Editing a minibinder against a Rosa chinensis pentatricopeptide protein

The surface that the binder covered was a largely helical face of a putative pentatricopeptide from Rosa chinensis, where exposed aromatic rings lay among threonines, asparagines and a few charged side chains. All structures and binding outcomes described here were computed predictions, and none was measured in an assay.

Target sequence: MLHSRPLPSVFLFTQILGQLVKLKQYSAVISLNRQMGLIGIVPNDYTLNTIINCYCHLNQMGFSLSVLAQFFKSGLQPDVFTLNTLINGFILENQVAKATALFTKMVEGGYCKPDVFTFNTVIKGFCMMGNNSAAMQLLRKMEERGYEPEPDVVTYTTII

Starting binder, 92 residues: SEEEYRRELEKLEEELEKLEKRAERLNNREQFESPEVTIKEYEELLEELRKLRERIKELKRKYPSEEIEELLEDAEAAIRFVEQNIEELRRR

This is the structural model for those sequences.
Amino acid sequence: MLHSRPLPSVFLFTQILGQLVKLKQYSAVISLNRQMGLIGIVPNDYTLNTIINCYCHLNQMGFSLSVLAQFFKSGLQPDVFTLNTLINGFILENQVAKATALFTKMVEGGYCKPDVFTFNTVIKGFCMMGNNSAAMQLLRKMEERGYEPEPDVVTYTTII
Amino acid sequence: SEEEYRRELEKLEEELEKLEKRAERLNNREQFESPEVTIKEYEELLEELRKLRERIKELKRKYPSEEIEELLEDAEAAIRFVEQNIEELRRR
């Protein structure tokens, strides 16, 4: 009887995707993910987050949102890192209003608790637009007694 | 015994899967954090992976099998992944 080996570890594909992202080969990541799907490899949350990030870097936020819909269809739940990636993507496309709308939904809706990176990214977006008043308003909110998250070194250096 | 082996193998597999998921989360997050913080988190993960590797080697000595050999290879791959990411971050 011939003995067959199982498919490689899912983590091997994580390694390949991660290295391609570091090489800024974003289209290759998307292509590889499609090929993985064709041979029956089911994406996990890392893979979907990585594809969202790649579309963000390609200035294709519409496709990033389509992958977010795939999160829900796959029974996976977007987490704070998924949302942070989308917020950063909107900032990179100079769509600060959409980034702040998503941020507001996170804070008000209670779907996912924003972390310090979430706030720092939105603050960065305001600063890039020259809206230092909005950036300072958000920093003051973070500094309120008992507020979480508290500002960190990156928060303050982002404002300068 | 076979039952003891299966129980320990499953435990080690679950622990490796948790550490692999932690590596994935750190890799996603590193673009959003300072290199110093991320390196420290990777170093903590690397220590846990190395401890897990030694436990896998111990089970392999007691119960050699293709399954435990494959698990060891997976642990070594995770270690290399984390080591490479640490090295890359230090060059920035």

In the starting model, the binder's first helix laid Glu20, Ala23 and Glu24 against target Phe11, and Glu24, Asn27 and Asn28 against target Tyr46. Phe32, in the following loop, reached target Phe117. From the binder's third helix, Phe81 met target Phe11 and Gln15, while Glu88 paired with target Lys22. Each mutant was compared with the parent sequence, meaning the best design up to that point.

With Gln31→Ser and Phe32→Leu, the complex was predicted to form less readily. At the end of the first helix, binder Gln31 had only grazed target Asn53 and His57, while its neighbour Phe32 had rested on target Thr85 and Phe117. The mutant could not be placed reliably. Losing the ring may have loosened this end of the interface, but the two edits could not be separated.

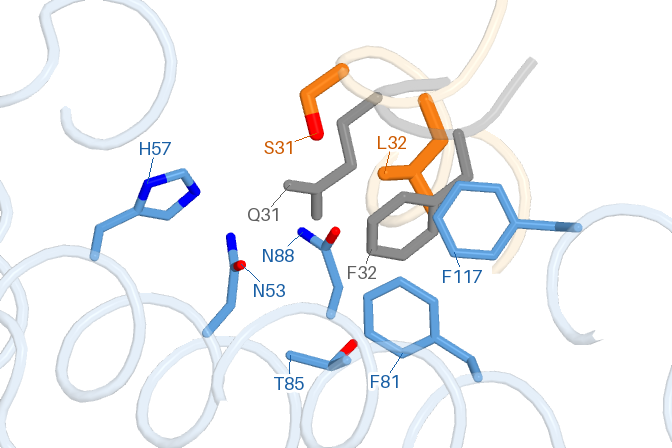
Binder Gln31→Ser and Phe32→Leu near target Asn53, His57, Thr85 and Phe117, with old side chains gray, new ones orange and target residues blue. These views use one predicted model apiece and draw its polar contacts as dashes; the text goes by what most predictions agree on, which may be fewer bonds.

Against the parent sequence, Glu70→Asp with Glu88→Lys likely lost on binding. Both lay in the third helix, where Glu70 had hardly met target Arg5 but Glu88 had formed a salt bridge with target Lys22. No dependable pose emerged, so repulsion between the two lysines was only a plausible explanation.

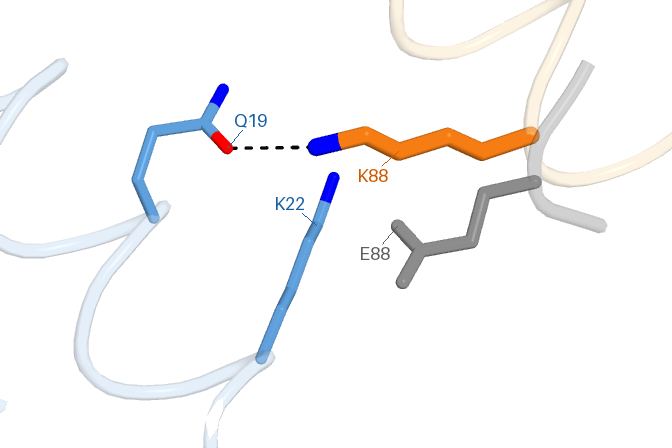
Binder Glu88→Lys beside target Gln19 and Lys22.

Relative to the parent sequence, Glu24→Trp with Gln84→Asp was predicted to bind far worse. Binder Glu24 had fitted among target Phe11, Thr14 and Tyr46, hydrogen bonding to the threonine, whereas binder Gln84 had merely brushed target Gln19. The mutant's placement was uncertain. A bulky indole may have crowded the site, although the new aspartate could also have contributed.

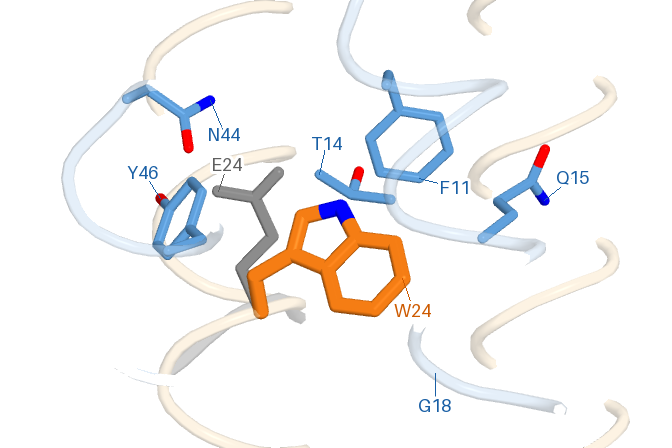
Binder Glu24→Trp among target Phe11, Thr14, Asn44 and Tyr46.

With Glu24→Ile alone, the complex was expected to form far less readily, and the model again found no convincing arrangement. Isoleucine removed a negative charge that had sat close to target Asp45, but it could not hydrogen bond to target Thr14. This suggested that a flexible side chain with a polar tip mattered more here than relief from repulsion.

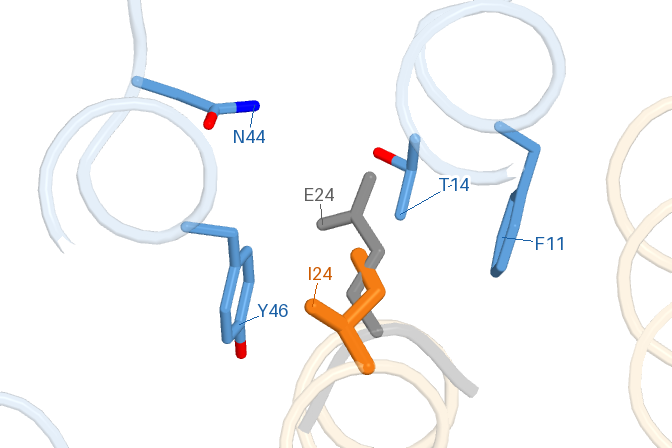
Binder Glu24→Ile with target Phe11, Thr14, Asn44 and Tyr46.

The pair Arg25→Met and Asn27→Arg lost heavily to the parent sequence on predicted binding. In the first helix, Arg25 had held no lasting contact, while Asn27 had both leaned on target Tyr46 and hydrogen bonded to it. Replacing that short amide with a long cation was the likelier cause, though no trustworthy pose was available to support the idea.

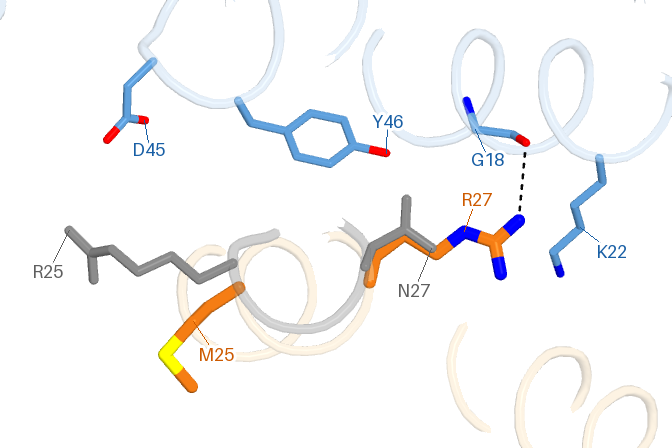
Binder Arg25→Met and Asn27→Arg near target Gly18, Lys22, Asp45 and Tyr46.

The Glu66→Ala mutant was predicted to bind about as well as the parent sequence. Neither side chain at this third-helix position engaged the target consistently, so there was little to gain or lose. The edit was not kept.

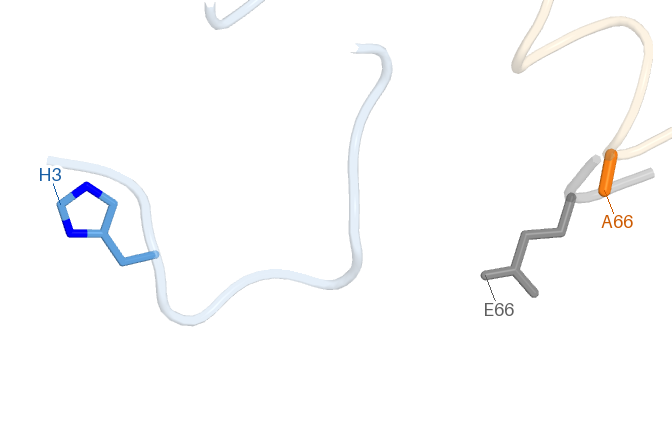
Binder Glu66→Ala with target His3.

After Glu20→Gln, the modelled complex formed about as readily as before. Glutamine lay against target Phe11 just as glutamate had, which suggested that the ring needed the body of the side chain more than its charge. Elsewhere, binder Arg29 slipped off target Phe81 and binder Phe32 off target Thr85, with no evident net cost. The parent sequence stood.

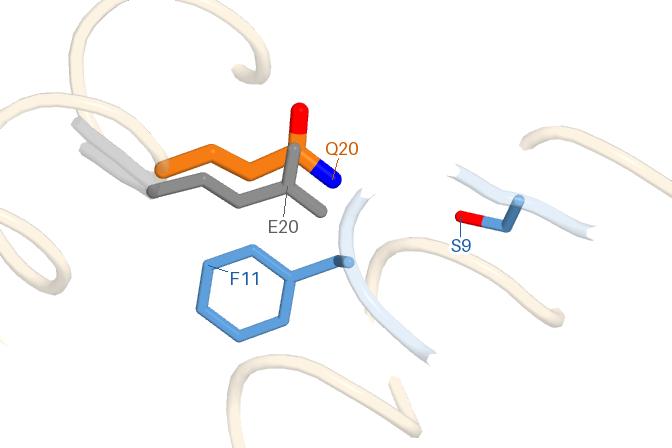
Binder Glu20→Gln beside target Ser9 and Phe11.

Against the parent sequence, Asp74→Phe likely tied on binding. The aspartate, on the third helix, had skimmed target Ser9, and the phenylalanine made fuller contact with it. A small polar serine offers a ring little hydrophobic surface, which may be why the added contact bought nothing. The edit was left behind.

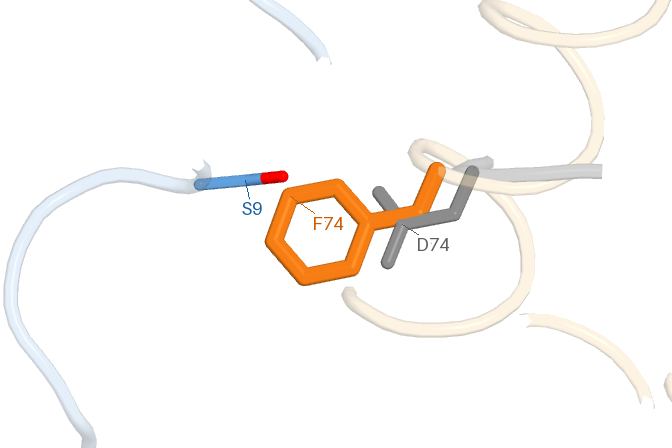
Binder Asp74→Phe next to target Ser9.

Relative to the parent sequence, Phe32→Trp was computed to bind about the same. The larger ring in the binder's loop kept target Thr85 and Phe117 and spread onto target Phe81, Asn84 and Asn88. The contacts did not explain why this broader footprint brought no advantage, and phenylalanine stayed.

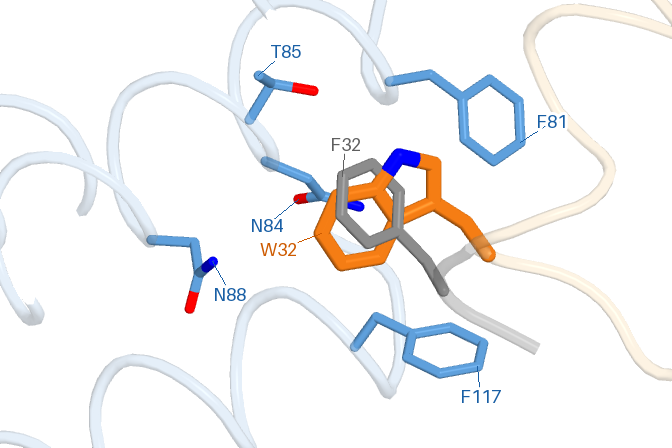
Binder Phe32→Trp with target Phe81, Asn84, Thr85, Asn88 and Phe117.

With Glu20→Pro, the complex was predicted to form far less readily. Binder Glu20 had bordered target Phe11, and the mutant had no well-defined pose. Since glutamine had been tolerated here, loss of charge was an unlikely cause. Proline lacks the backbone amide hydrogen that a helix uses, and it probably distorted the first helix where it met the target.

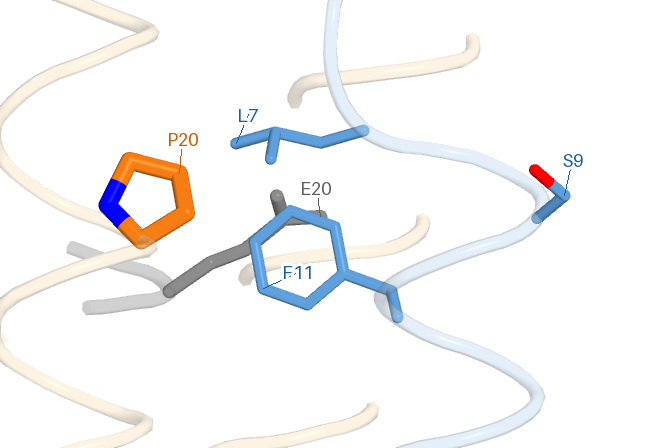
Binder Glu20→Pro near target Leu7, Ser9 and Phe11.

Together, Asn28→Tyr and Glu88→Asp likely lost to the parent sequence on binding. The new tyrosine stayed on target Tyr46, reached target Asn49 and Phe81, and exchanged a hydrogen bond to target Thr50 for one to Thr85, which binder Phe32 no longer touched. The shorter Asp88 kept its salt bridge to target Lys22 but stopped packing against it, and binder Asp74 gained a bridge to target Arg5. Either lost packing contact might have outweighed the additions.

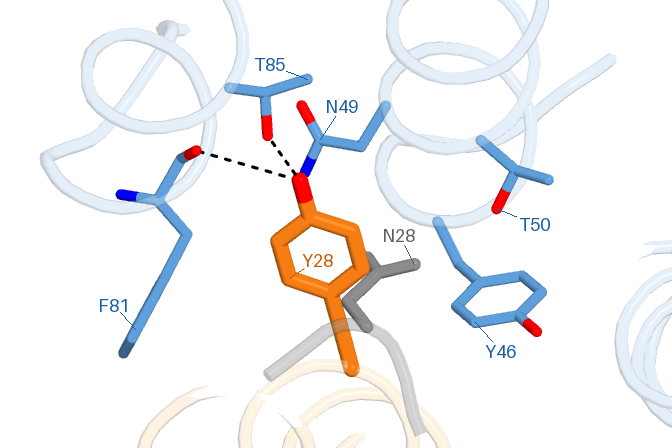
Binder Asn28→Tyr among target Tyr46, Asn49, Thr50, Phe81 and Thr85.

The Phe32→Lys mutant was expected to bind far worse than the parent sequence. The loop gave up the ring that had covered target Thr85 and Phe117, and the binder could no longer be positioned with confidence. Lysine's slender chain and compact charge were presumably a poor substitute for a flat face against an aromatic patch.

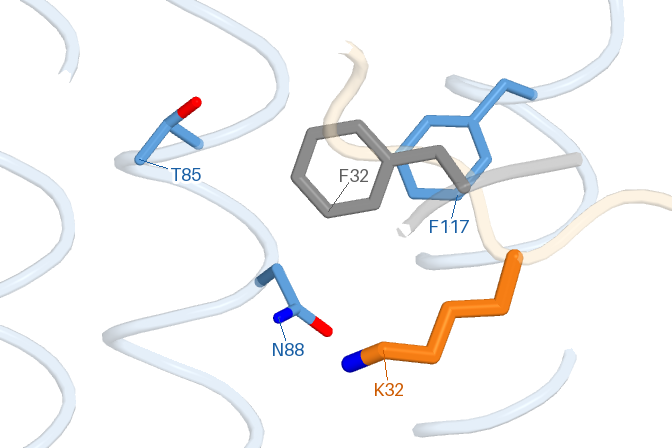
Binder Phe32→Lys, laid onto the earlier design's pose, with target Thr85, Asn88 and Phe117.

With Ala78→Gly, the complex was predicted to form more readily, and this mutant became the parent sequence. Both residues at this third-helix position only grazed target Phe11, and the changes appeared on the first helix. Binder Leu16 gained target Phe11, Glu20 and Glu24 gained target Val10, and Glu24 let go of target Phe11 and Thr14. Glycine usually costs a helix some stability, but removing the methyl group may have let the binder settle differently around the ring.

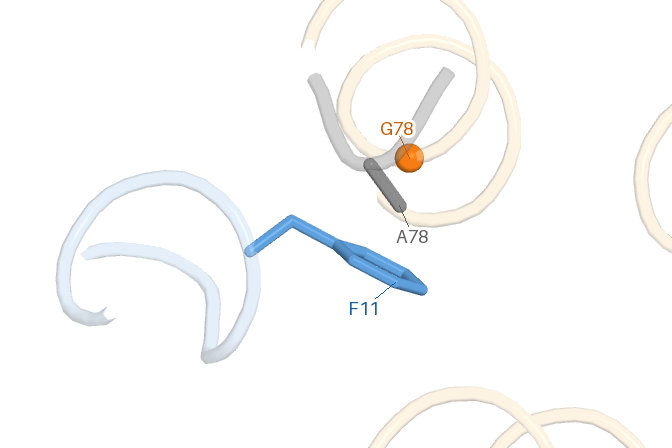
Binder Ala78→Gly beside target Phe11.

Against the new parent sequence, Lys21→Asn with Asp74→Tyr likely lost on binding. Binder Lys21 had formed a salt bridge with target Asp45, and asparagine found no stable partner. The tyrosine lay along target Arg5 and Ser9 and hydrogen bonded to the backbone of target Leu7. Because a ring at position 74 had earlier been neutral, the missing salt bridge was the more natural suspect, though it was not tested alone.

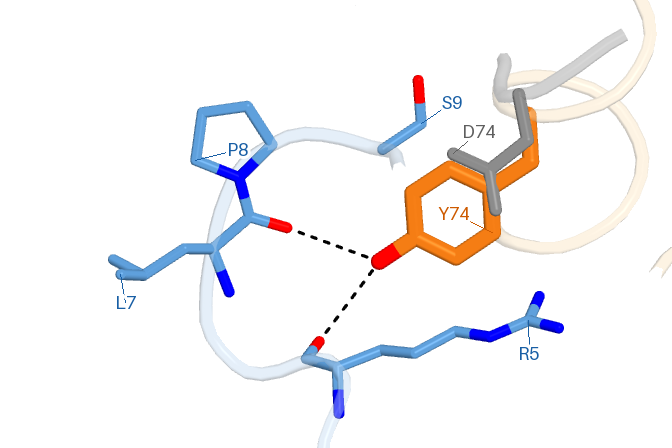
Binder Asp74→Tyr with target Arg5, Leu7, Pro8 and Ser9.

Relative to the parent sequence, Glu24→Gln with Asn28→Leu was predicted to bind better, and both edits were carried forward. Binder Gln24 kept the contacts with target Val10 and Tyr46 and the hydrogen bond to target Asn44, recovered the bond to target Thr14, and put no negative charge beside target Asp45. Binder Leu28 gave up target Phe81 and the hydrogen bond to Thr50, lying on target Tyr46 and Asn49.

A neutral amide near an acid and a hydrocarbon against a ring both made chemical sense, but neither edit could take the credit alone. Binder Arg29 also returned to target Phe81, while binder Lys21 lost its bridge to target Asp45, so that bridge was apparently dispensable in this setting.

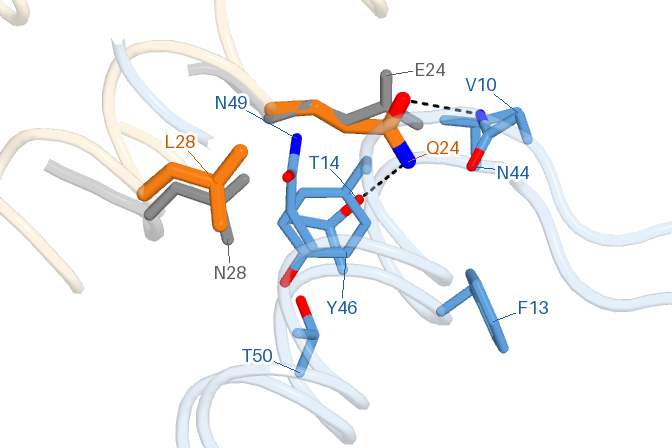
Binder Glu24→Gln and Asn28→Leu among target Val10, Thr14, Asn44, Tyr46, Asn49 and Thr50.

After Leu19→Ile and Ala77→Val, the complex was expected to form about as readily. On the first helix, isoleucine turned a glancing contact with target Phe11 into real packing. On the third, valine remained at the fringe of target Ser9 and Phe11 and just reached Leu12. These modest hydrophobic changes apparently added little, and neither was retained.

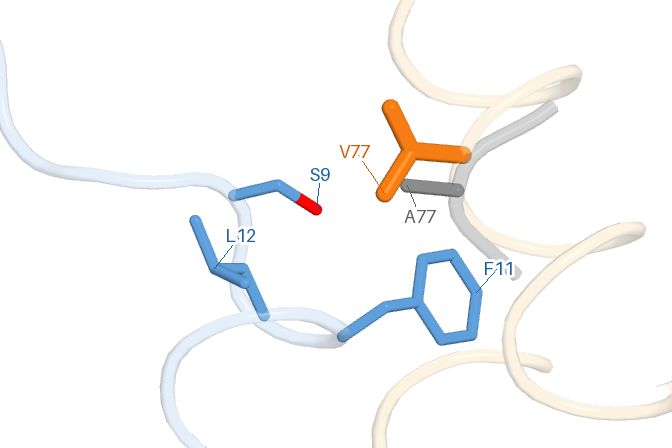
Binder Ala77→Val near target Ser9, Phe11 and Leu12.

Against the parent sequence, Phe32→Arg likely won on binding, and it was kept. Arginine held on to target Phe117 and added target Phe81. Its neighbours shifted too: binder Gln31 met target Val21 and hydrogen bonded to Thr50, and binder Glu33 left target Phe117 for a salt bridge with Lys124. Binder Arg29 lost target Phe81, and binder Asn85 lost its hydrogen bond to target Lys22.

Positive charge alone was a weak explanation, given how lysine had fared. Arginine's flat guanidinium group can lie against aromatic rings, as phenylalanine and tryptophan can, and that shape may have mattered. Lysine had been tried before the edits at positions 24, 28 and 78, however, so the surroundings also differed.

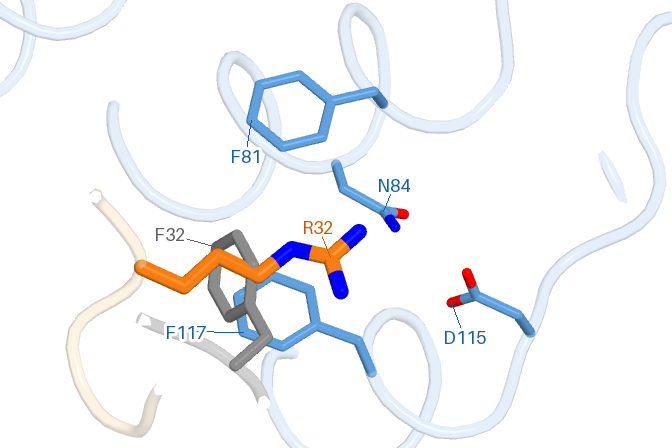
Binder Phe32→Arg, with the old binder laid onto the new pose, beside target Phe81, Asn84, Asp115 and Phe117.

The Leu9→Tyr mutant was predicted to bind about the same as the parent sequence. This position lay early in the first helix, where neither residue made a persistent contact with the target, and the edit was not adopted.

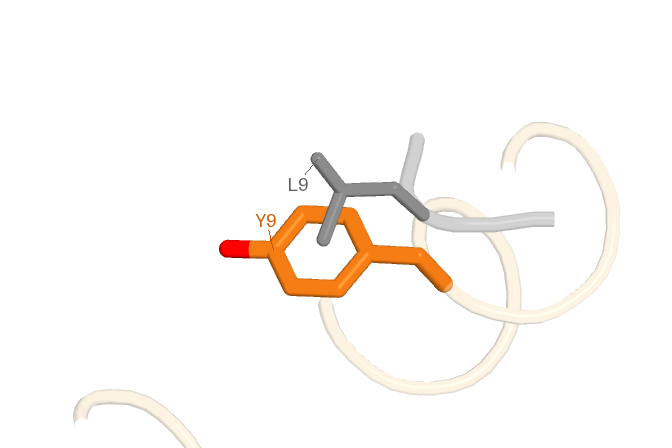
Binder Leu9→Tyr, with no target residue close enough to be drawn.

The best design overall carried Glu24→Gln, Asn28→Leu, Phe32→Arg and Ala78→Gly. It was predicted to bind far better than the starting binder, and its interface was modelled with confidence.

Final binder: SEEEYRRELEKLEEELEKLEKRAQRLNLREQRESPEVTIKEYEELLEELRKLRERIKELKRKYPSEEIEELLEDAEAGIRFVEQNIEELRRR

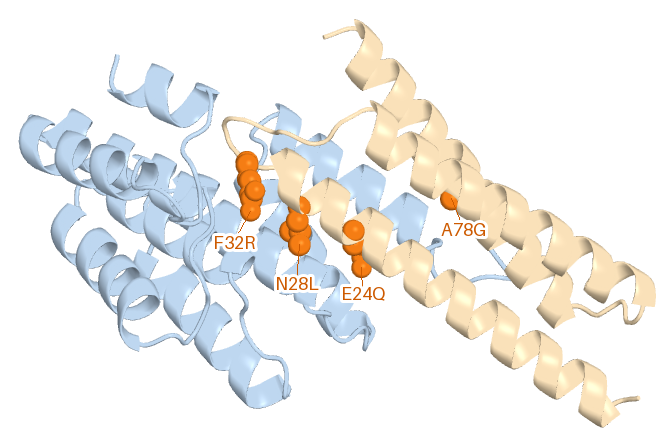
The whole final complex, with the target pale blue, the binder pale orange and side chains that differ from the start as orange spheres.

For this target, the predictions favored a binder that covered the exposed rings while satisfying the polar groups between them. Target Phe11 was enclosed by binder Leu16, Glu20, Ala23, Leu49 and Phe81, with glycine preferred to alanine at nearby position 78. Around target Tyr46, the favored combination was a hydrogen-bonding glutamine at binder position 24, a short amide at 27 and leucine at 28. Target Phe81 and Phe117 suited a side chain with a flat end at binder position 32, arginine in the best design, flanked by Gln31 bonding to target Thr50 and Asn53. Salt bridges ran from binder Arg25 to target Asp79, Glu33 to target Lys124 and Glu88 to target Lys22, although their separate contributions were not established.

On the binder, the predictions disfavored proline at position 20, isoleucine at 24 and lysine at 32. Evidence from paired edits also argued, less firmly, against tryptophan at 24, arginine at 27, tyrosine at 28, leucine at 32, and shortening Glu88 or reversing its charge. Extra bulk at the rim and edits away from the interface brought no predicted gain.